# Substitutions in a nanobody designed against a FeoC domain protein

The target was an HTH-type FeoC domain-containing transcriptional regulator from Vibrionaceae, and the sequence used may represent one domain of the protein. The site comprised its N-terminus, a short loop and the helix that follows that loop.

Target sequence: MILQQLKQYIEQHGRSSRSNLATHFGMSADGVEAMLAVWIRKGLIGKELVGCDSDGCCQSAKEVWYRCLDANELSVTVMR

Starting nanobody: EVQLVESGGGLVQPGRSLTLSCAASGFTIGSYLWGWYRQAPGKQRELVAAIIGGGRTYADSVKGRFTISRDNAKNSIYLQMNSLRPEDTALYYCAAEPIEADDDPDYWGQGTQVTVSS

Predicted starting complex, target first:
Amino acid sequence: MILQQLKQYIEQHGRSSRSNLATHFGMSADGVEAMLAVWIRKGLIGKELVGCDSDGCCQSAKEVWYRCLDANELSVTVMR
Amino acid sequence: EVQLVESGGGLVQPGRSLTLSCAASGFTIGSYLWGWYRQAPGKQRELVAAIIGGGRTYADSVKGRFTISRDNAKNSIYLQMNSLRPEDTALYYCAAEPIEADDDPDYWGQGTQVTVSS
């Protein structure tokens, strides 16, 4: 189903942007984020916040990317 | 044992509304992504709407026209389908995907046919 399909897509295609996932699956970016939160909570998918406007705060990130995590990696990272 | 039973499908004219219902037995609400999928002839099964955590998500093709809701007392979810179009014609499935327990299977209803035609 959709949770497994999202995870399998990222496993097969590698690091994927929220907008690309939304387009591929025909869903809003908010819907993609809500579903991937399951995998982020389990530590299997990581969220990368890219292009933040202010230091130390990513409420306005320009891009969001997702990728599979290796063991002991952080589930959320901030990138410039 | 988990069972999902859909109802409310039928033949309607374009622009009309239908409400689909799905009654569940044998599982705890909140441990599953619970929602509606559809499959048109010759197409792959696609997510239409789902409830996950405290949020709701919709396919782009139905956003603004379809509304998913849940009634915990009746252990049921509903899909209100407004402004129906011929392209909404499909077999609609109630489905539950486990969120927490990794060894739980996916559950599917038998499906209810929705046909939008003049």
């Amino acid at each position: 189903m959709i949770l497994q399909q999202l995870k399998q897509y990222i496993e097969q295609h590698g690091r994927s942007s929220r907008s690309n996932l939304a387009t591929h699956f025909g869903m809003s970016a908010d819907g993609v984020e809500a579903m991937l939160a399951v995998w982020i909570r389990k530590g299997l998918i990581g969220k990368e916040l890219v292009g933040c406007d202010s230091d130390g705060c990513c409420q306005s990130a320009k891009e969001v990317w997702y990728r599979c995590l290796d063991a002991n990696e952080l589930s959320v990272t901030v990138m410039r | 044992e988990v069972q999902l039973v859909e109802s409310g499908g039928g033949l309607v004219q374009p622009g009309r509304s239908l409400t689909l219902s799905c009654a569940a037995s044998g599982f705890t609400i909140g441990s599953y992504l619970w929602g509606w999928y559809r499959q048109a002839p010759g197409k792959q099964r696609e997510l239409v709407a789902a409830i996950i955590g405290g949020g709701r998500t919709y396919a782009d093709s139905v956003k603004g026209r379809f509304t998913i809701s849940r009634d915990n007392a009746k252990n049921s979810i509903y899909l209100q389908m407004n402004s129906l179009r011929p392209e909404d014609t499909a077999l609609y499935y109630c489905a539950a995907e486990p969120i927490e327990a990794d060894d739980d299977p996916d559950y599917w209803g038998q499906g209810t046919q929705v046909t939008v035609s003049s």

All structures and binding outcomes described here were predicted by computation, and none was measured. Residues are numbered sequentially along each chain, without an antibody numbering scheme. Target residues are labelled as such, and all others belong to the nanobody.

In the starting model, Tyr37, Ala95, Glu97, Asp106 and Trp108 surrounded target Met1, and Glu97 hydrogen-bonded to the backbone of target Ile2, Leu3 and Gln4. Leu33, Leu47, Ile52 and Thr57 lay against target Met35, and Ile99 against target Val38. Asp60 met the target loop from Gly26 to Ser28, while Asp102 formed a salt bridge with target Lys42. This design was the first running best, and each mutant was built on the running best of its time.

## Mutant 1

Ala59 to Ser, Glu97 to Met and Asp102 to Arg were combined, and in silico affinity fell far below that of the running best. The complex could not be modelled reliably. Methionine cannot replace the hydrogen bonds from Glu97 to the target backbone, and arginine would put a positive charge beside target Lys42. Either change could have contributed.

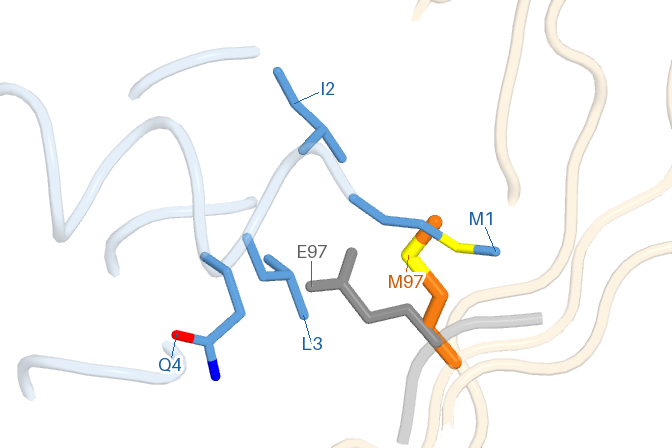
Glu97 to Met, laid onto the earlier pose beside target Met1, Ile2, Leu3 and Gln4, with the old side chain gray, the new one orange and target residues blue. Each close-up shows one of several predicted models, with close polar atoms joined by dashes; the discussion ignores those that don't recur across predictions.

## Mutant 2

Modelling Gly54 to Ser, Glu100 to Pro and Asp106 to Ala suggested essentially unchanged binding, and the starting design was retained. Pro100 rested against target Lys42, although the backbone hydrogen bonds to that residue from positions 99 and 100 were lost. Ala106 still touched target Met1, implying that this contact needed no carboxylate. Position 54 stayed off the interface.

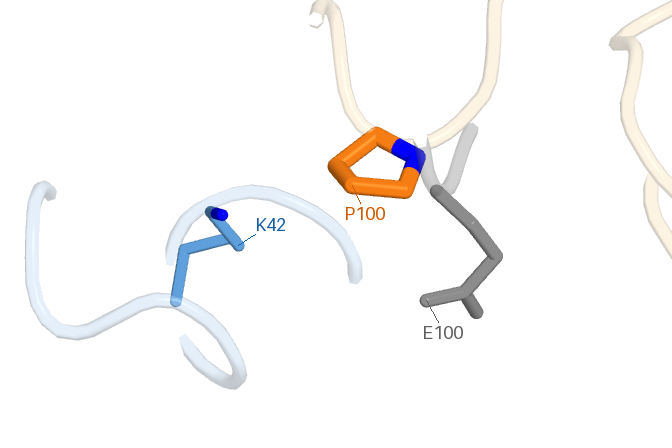
Glu100 to Pro beside target Lys42.

## Mutant 3

Ile52 to Tyr pushed predicted binding downward and was not kept. Isoleucine had contacted target Met35 and Val38. Tyrosine kept the latter contact and hydrogen-bonded to target Arg41, but both it and Leu47 lost contact with target Met35. The new bond apparently did not compensate for a poorer fit of the large ring against the helix.

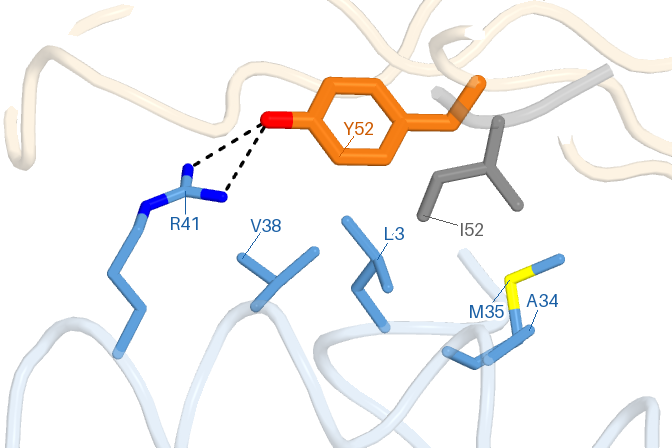
Ile52 to Tyr with target Met35, Val38 and Arg41.

## Mutant 4

The sequence containing Thr57 to Ile was predicted to bind more tightly and became the running best. This CDR2 side chain kept its contact with target Met35 and added target Gly31. Glycine leaves the helix surface exposed, and a larger, nonpolar side chain probably covered it better. The gain came despite lost contacts elsewhere, including those of Leu47 with target Met35 and Ile52 with target Val38.

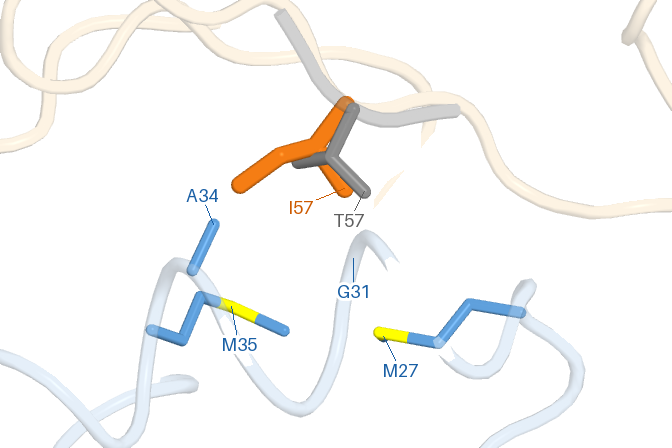
Thr57 to Ile with target Met27, Gly31, Ala34 and Met35.

## Mutant 5

With Ala101 to Ile, computed affinity was on par with the running best, which stayed in place. Alanine had made no stable contact, whereas isoleucine reached target Trp39, and Asp60 regained a hydrogen bond to the backbone of target Ser28. These additions brought no evident benefit.

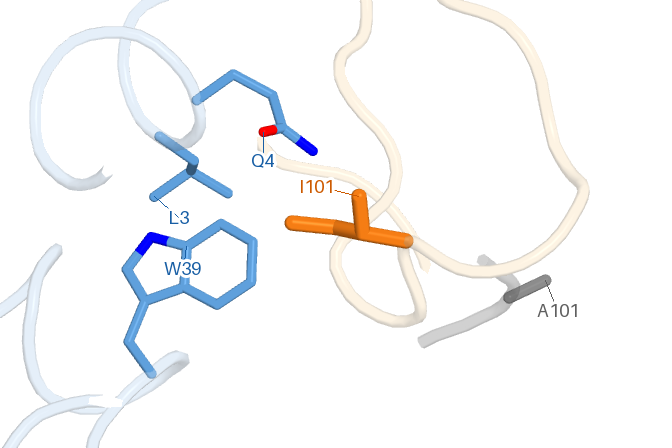
Ala101 to Ile near target Leu3, Gln4 and Trp39, with the old binder laid onto the new pose.

## Mutant 6

Evaluating Ile52 to Val, Gly53 to Asp, Gly54 to Asp and Ala101 to Ile gave a prediction of better binding, and all four were carried forward. Asp53 formed a salt bridge with target Arg41, where glycine had made no lasting contact. Val52 settled against target Ala34, which Ile52 had only grazed, while Asp54 and Ile101 had no stable partner. The new charge pair was a plausible source of the gain, but it was not tested alone.

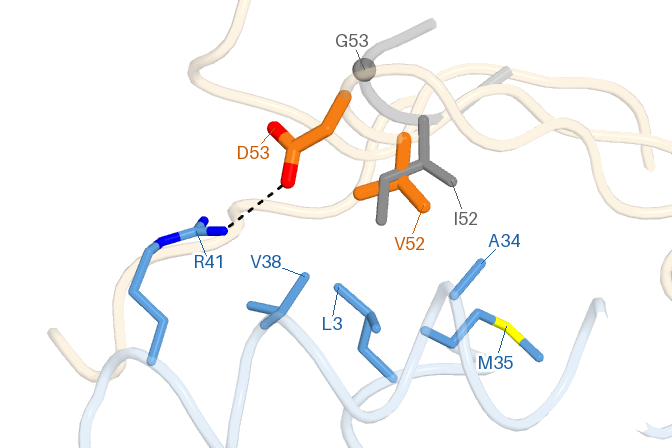
Ile52 to Val and Gly53 to Asp with target Ala34, Met35, Val38 and Arg41.

## Mutant 7

Together, Gly55 to Lys, Glu100 to Leu and Asp106 to Ser moved predicted binding upward, giving a new running best. Lys55 took over from Val52 against target Ala34, and Ile57 extended its contacts to target Met27 and Ala34. The backbone at position 100 regained its hydrogen bond to target Lys42. Ser106 stayed against target Met1, without the hydrogen bond that aspartate had made in the preceding design. The contributions of the three substitutions could not be separated.

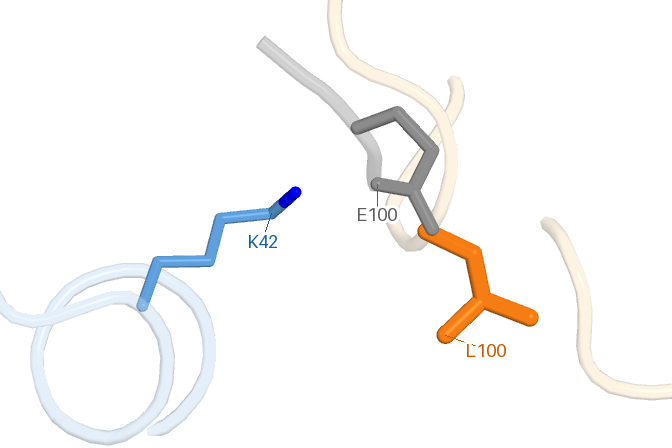
Glu100 to Leu beside target Lys42.

## Mutant 8

The mutant carrying Ser31 to Asp was expected to bind about as tightly as the running best and was not adopted. Neither residue at this CDR1 position engaged the target, so the added charge had no apparent partner.

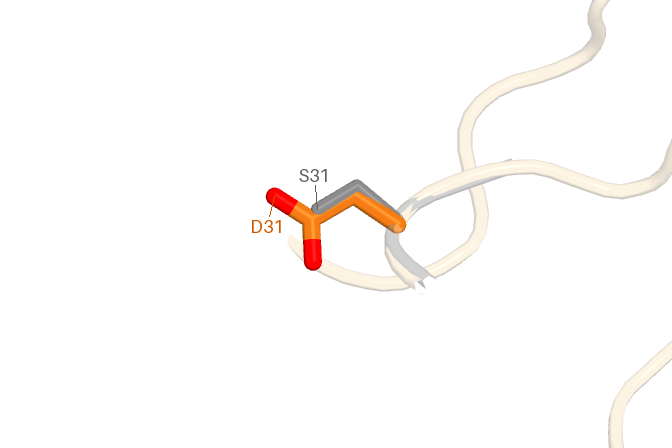
Ser31 to Asp, with no target residue close enough to be drawn.

## Mutant 9

With Asp53 to Pro, Ile101 to Ala, Asp102 to Gln and Ser106 to Val, in silico affinity declined steeply relative to the running best. The salt bridges to target Arg41 and Lys42 both disappeared, although Gln102 still lay against the lysine. Val106 only brushed target Met1, and Ala95 lost its contact there. Removing both acidic partners of this basic patch was a likely cause, possibly compounded by looser packing at the target N-terminus.

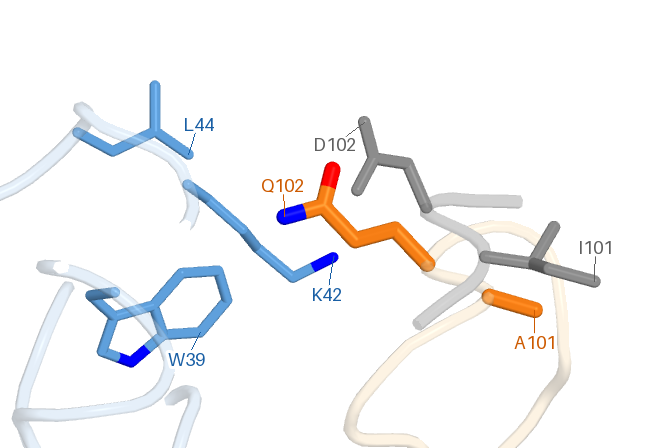
Asp102 to Gln and Ile101 to Ala with target Trp39, Lys42 and Leu44.

## Mutant 10

Modelling Ile57 to Thr, Pro98 to Ser, Ile101 to Ala and Ser106 to Asp suggested poorer binding, and the set was discarded. Thr57 lost the contact that isoleucine had made with target Ala34, while the other three positions kept similar contacts. This agreed with the preference for isoleucine in mutant 4, although the accompanying substitutions may also have mattered.

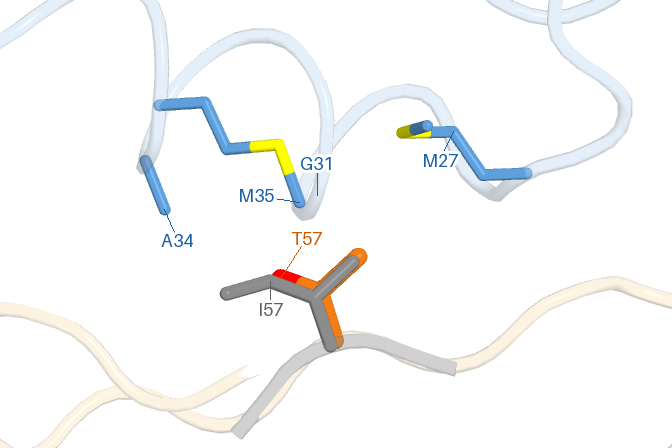
Ile57 to Thr with target Met27, Gly31, Ala34 and Met35.

## Mutant 11

Ala50 to Leu, Ile57 to His and Ser106 to Phe drove predicted binding far below the running best. No dependable placement on the target emerged, so the new contacts were unknown. Histidine put a polar ring where isoleucine had covered a nonpolar patch. The larger residues at positions 50 and 106 may also have crowded target Met35 and Met1, respectively.

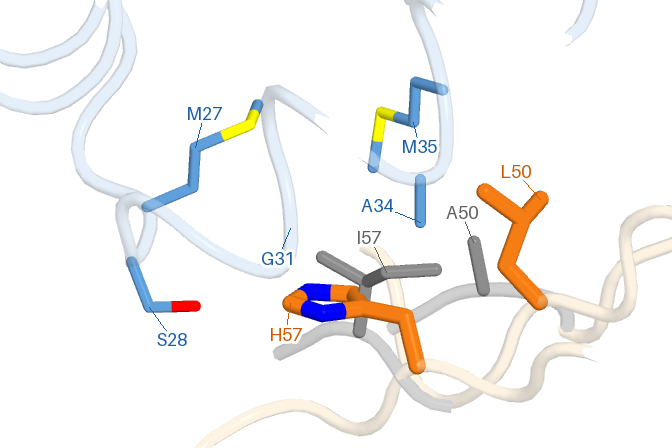
Ile57 to His and Ala50 to Leu with target Met27, Gly31, Ala34 and Met35.

## Mutant 12

The sequence containing Ser31 to Asp, Pro98 to Ser and Pro105 to Ser bound with much the same predicted tightness, leaving the running best unchanged. Target Lys42 lost its hydrogen bond to the Ile99 backbone, but gained bonds to the backbones of Ser98 and Asp103 and a salt bridge with Asp104. Leu33 lost contact with target Met35. The gains and losses may have offset each other.

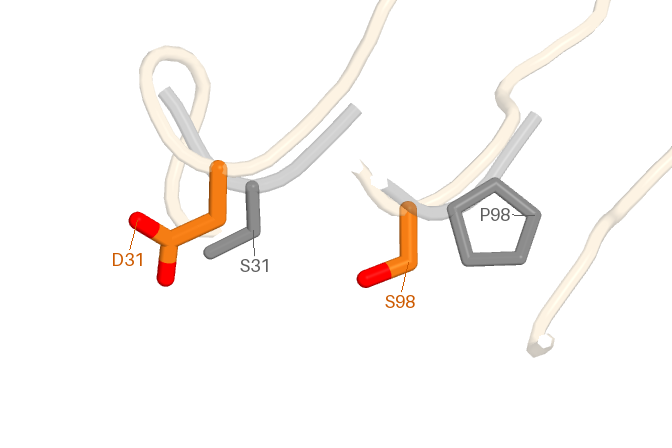
Pro98 to Ser and Ser31 to Asp, with no target residue near enough to be drawn.

## Mutant 13

For Ile99 to Arg, computed affinity dropped sharply from the running best. Isoleucine had rested on target Val38 and hydrogen-bonded through its backbone to target Lys42, whereas arginine scarcely reached either. Leu33, Lys55 and Ile57 also lost contacts, and new ones between Tyr32 and target Val38 did not compensate. Mutants 2 and 12 had lost the same backbone bond at no clear cost. The likelier causes were therefore the missing nonpolar contact and a positive charge near target Arg41 and Lys42.

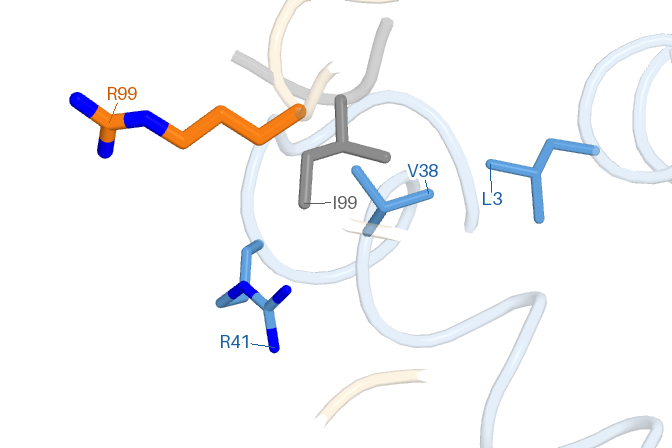
Ile99 to Arg with target Leu3, Val38 and Arg41.

## Mutant 14

Calculations on Trp34 to Met suggested unchanged binding, and tryptophan was retained. Unlike the neighbouring Leu33, neither side chain made a persistent target contact. This position usually faces the nanobody core, so the result said little about whether the fold would tolerate methionine.

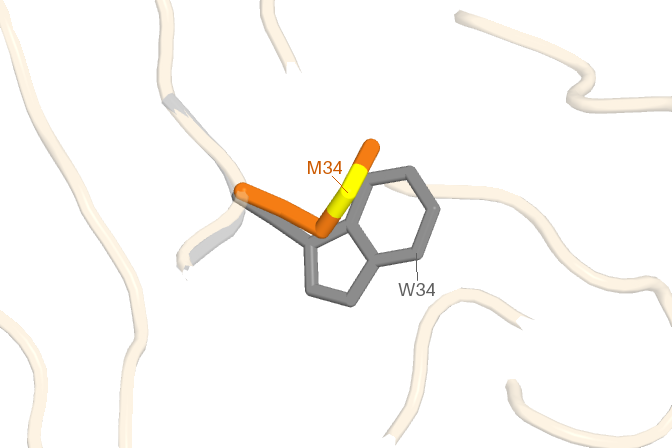
Trp34 to Met, with no target residue close enough to be shown.

## Mutant 15

Asp53 to Asn, Asp54 to Gly, Leu100 to Gly and Ser106 to Gln sent predicted binding steeply downward from the running best. Asn53, similar to aspartate in shape but neutral, made only marginal contact with target Arg41. Positions 99 and 100 lost their backbone bonds to target Lys42, and Ile57 covered less of the target. Gln106 added a hydrogen bond to the backbone of target Met1. The result supported a role for the charge at position 53 without isolating it.

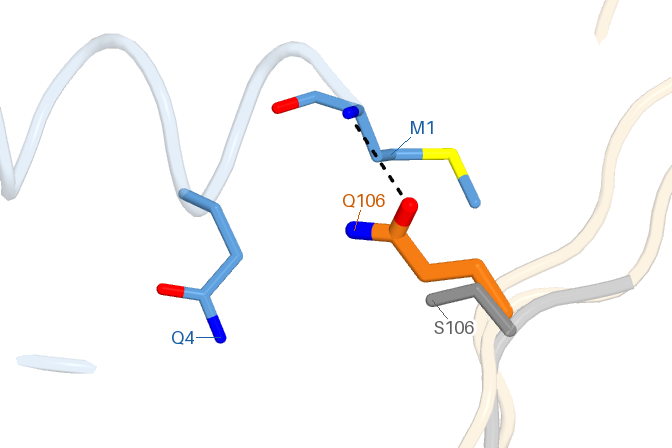
Ser106 to Gln with target Met1 and Gln4.

## Mutant 16

The mutant with Leu33 to Lys, Ala95 to Ser, Leu100 to Pro and Tyr107 to Gln was predicted to bind far more loosely than the running best. Its position on the target was uncertain. Leu33 had sat among target Ile2, Leu3 and Met35, a hydrophobic cluster where lysine would probably be costly to bury. Serine also added polarity beside target Met1. Proline at position 100 was a less likely cause, having been tolerated in mutant 2.

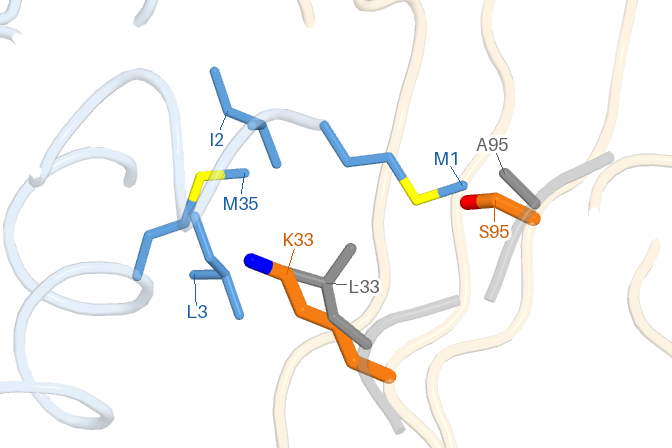
Leu33 to Lys and Ala95 to Ser, laid onto the earlier pose with target Met1, Ile2, Leu3 and Met35.

## Mutant 17

In silico, the Thr28 to Asn mutant roughly matched the affinity of the running best and was not carried forward. The substitution exchanged one small polar residue for another at a CDR1 position that remained outside the interface.

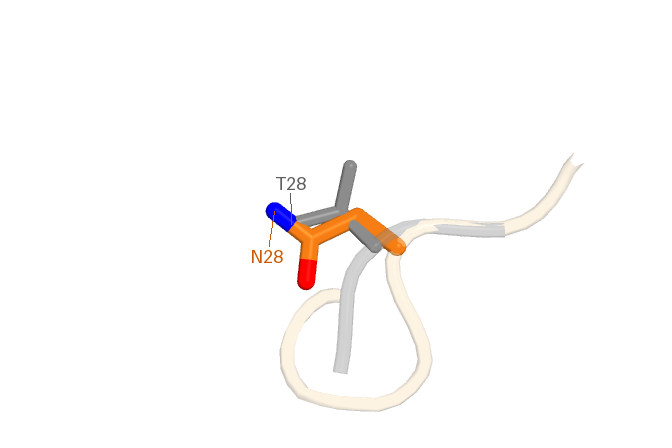
Thr28 to Asn, with no target residue near enough to be shown.

## Mutant 18

Modelling Ala96 to Met, Glu97 to Leu and Ser106 to Tyr suggested much poorer binding than the running best and yielded no trustworthy complex. A leucine side chain cannot accept the hydrogen bonds that Glu97 had made with the backbone of target Ile2, Leu3 and Gln4. Added bulk near target Met1 from the other two substitutions was also a possible cause.

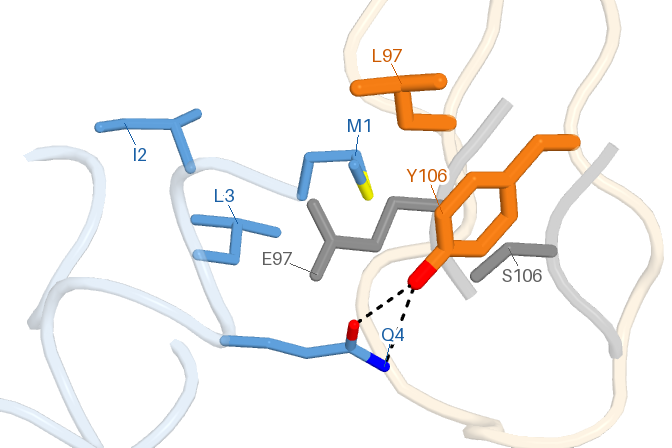
Glu97 to Leu and Ser106 to Tyr with target Met1, Ile2, Leu3 and Gln4.

## Mutant 19

Ala59 to Gln, Ala96 to Phe and Glu97 to Phe lowered predicted binding greatly, and the running best stood. The binding geometry was again unresolved. The first turn of a helix exposes backbone NH groups that suit a carboxylate, which could explain why methionine, leucine and phenylalanine at position 97 all accompanied large losses. None of them was tested alone, however.

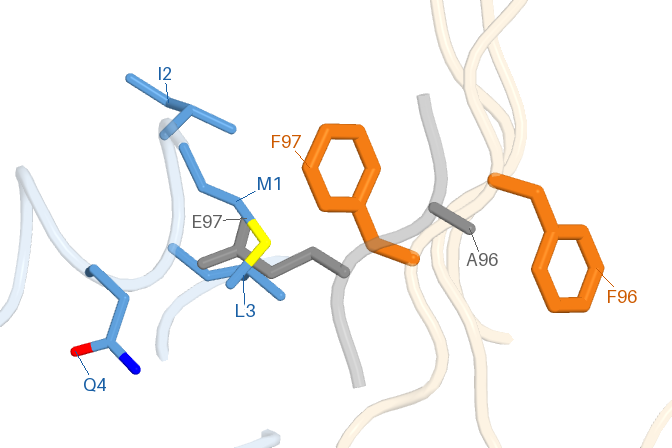
Glu97 to Phe and Ala96 to Phe with target Met1, Ile2, Leu3 and Gln4.

## Final design and target preferences

Mutant 7 was the best design overall, with a confidently modelled interface and far better predicted binding than the start. It carried Ile52 to Val, Gly53 to Asp, Gly54 to Asp, Gly55 to Lys, Thr57 to Ile, Glu100 to Leu, Ala101 to Ile and Asp106 to Ser.

Final nanobody: EVQLVESGGGLVQPGRSLTLSCAASGFTIGSYLWGWYRQAPGKQRELVAAIVDDKRIYADSVKGRFTISRDNAKNSIYLQMNSLRPEDTALYYCAAEPILIDDDPSYWGQGTQVTVSS

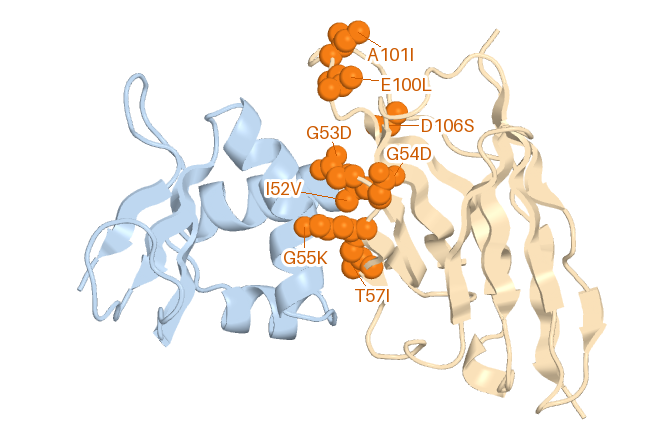
The whole final complex, with the target pale blue, the binder pale orange and side chains that differ from the start as orange spheres.

The predictions favored aliphatic side chains over the target's nonpolar surface. Single substitutions supported Ile57 against target Gly31 and Met35, and Ile99 against target Val38. Combined substitutions pointed less directly to Leu33 in the hydrophobic cluster, Glu97 at the start of the target's first helix, and Asp53 and Asp102 opposite target Arg41 and Lys42. Around target Met1, the favored designs kept small residues at positions 95 and 106, alongside the unvaried Tyr37 and Trp108. Substitutions at positions 28, 31 and 34 made little difference.

The predictions disfavored tyrosine at position 52, threonine at 57 and, most strongly of the single substitutions, arginine at 99. With less certainty about individual causes, they also argued against replacing Glu97 with a nonpolar residue, neutralizing Asp53 or Asp102, placing a positive charge at 33 or 102, and crowding target Met1 with bulky side chains.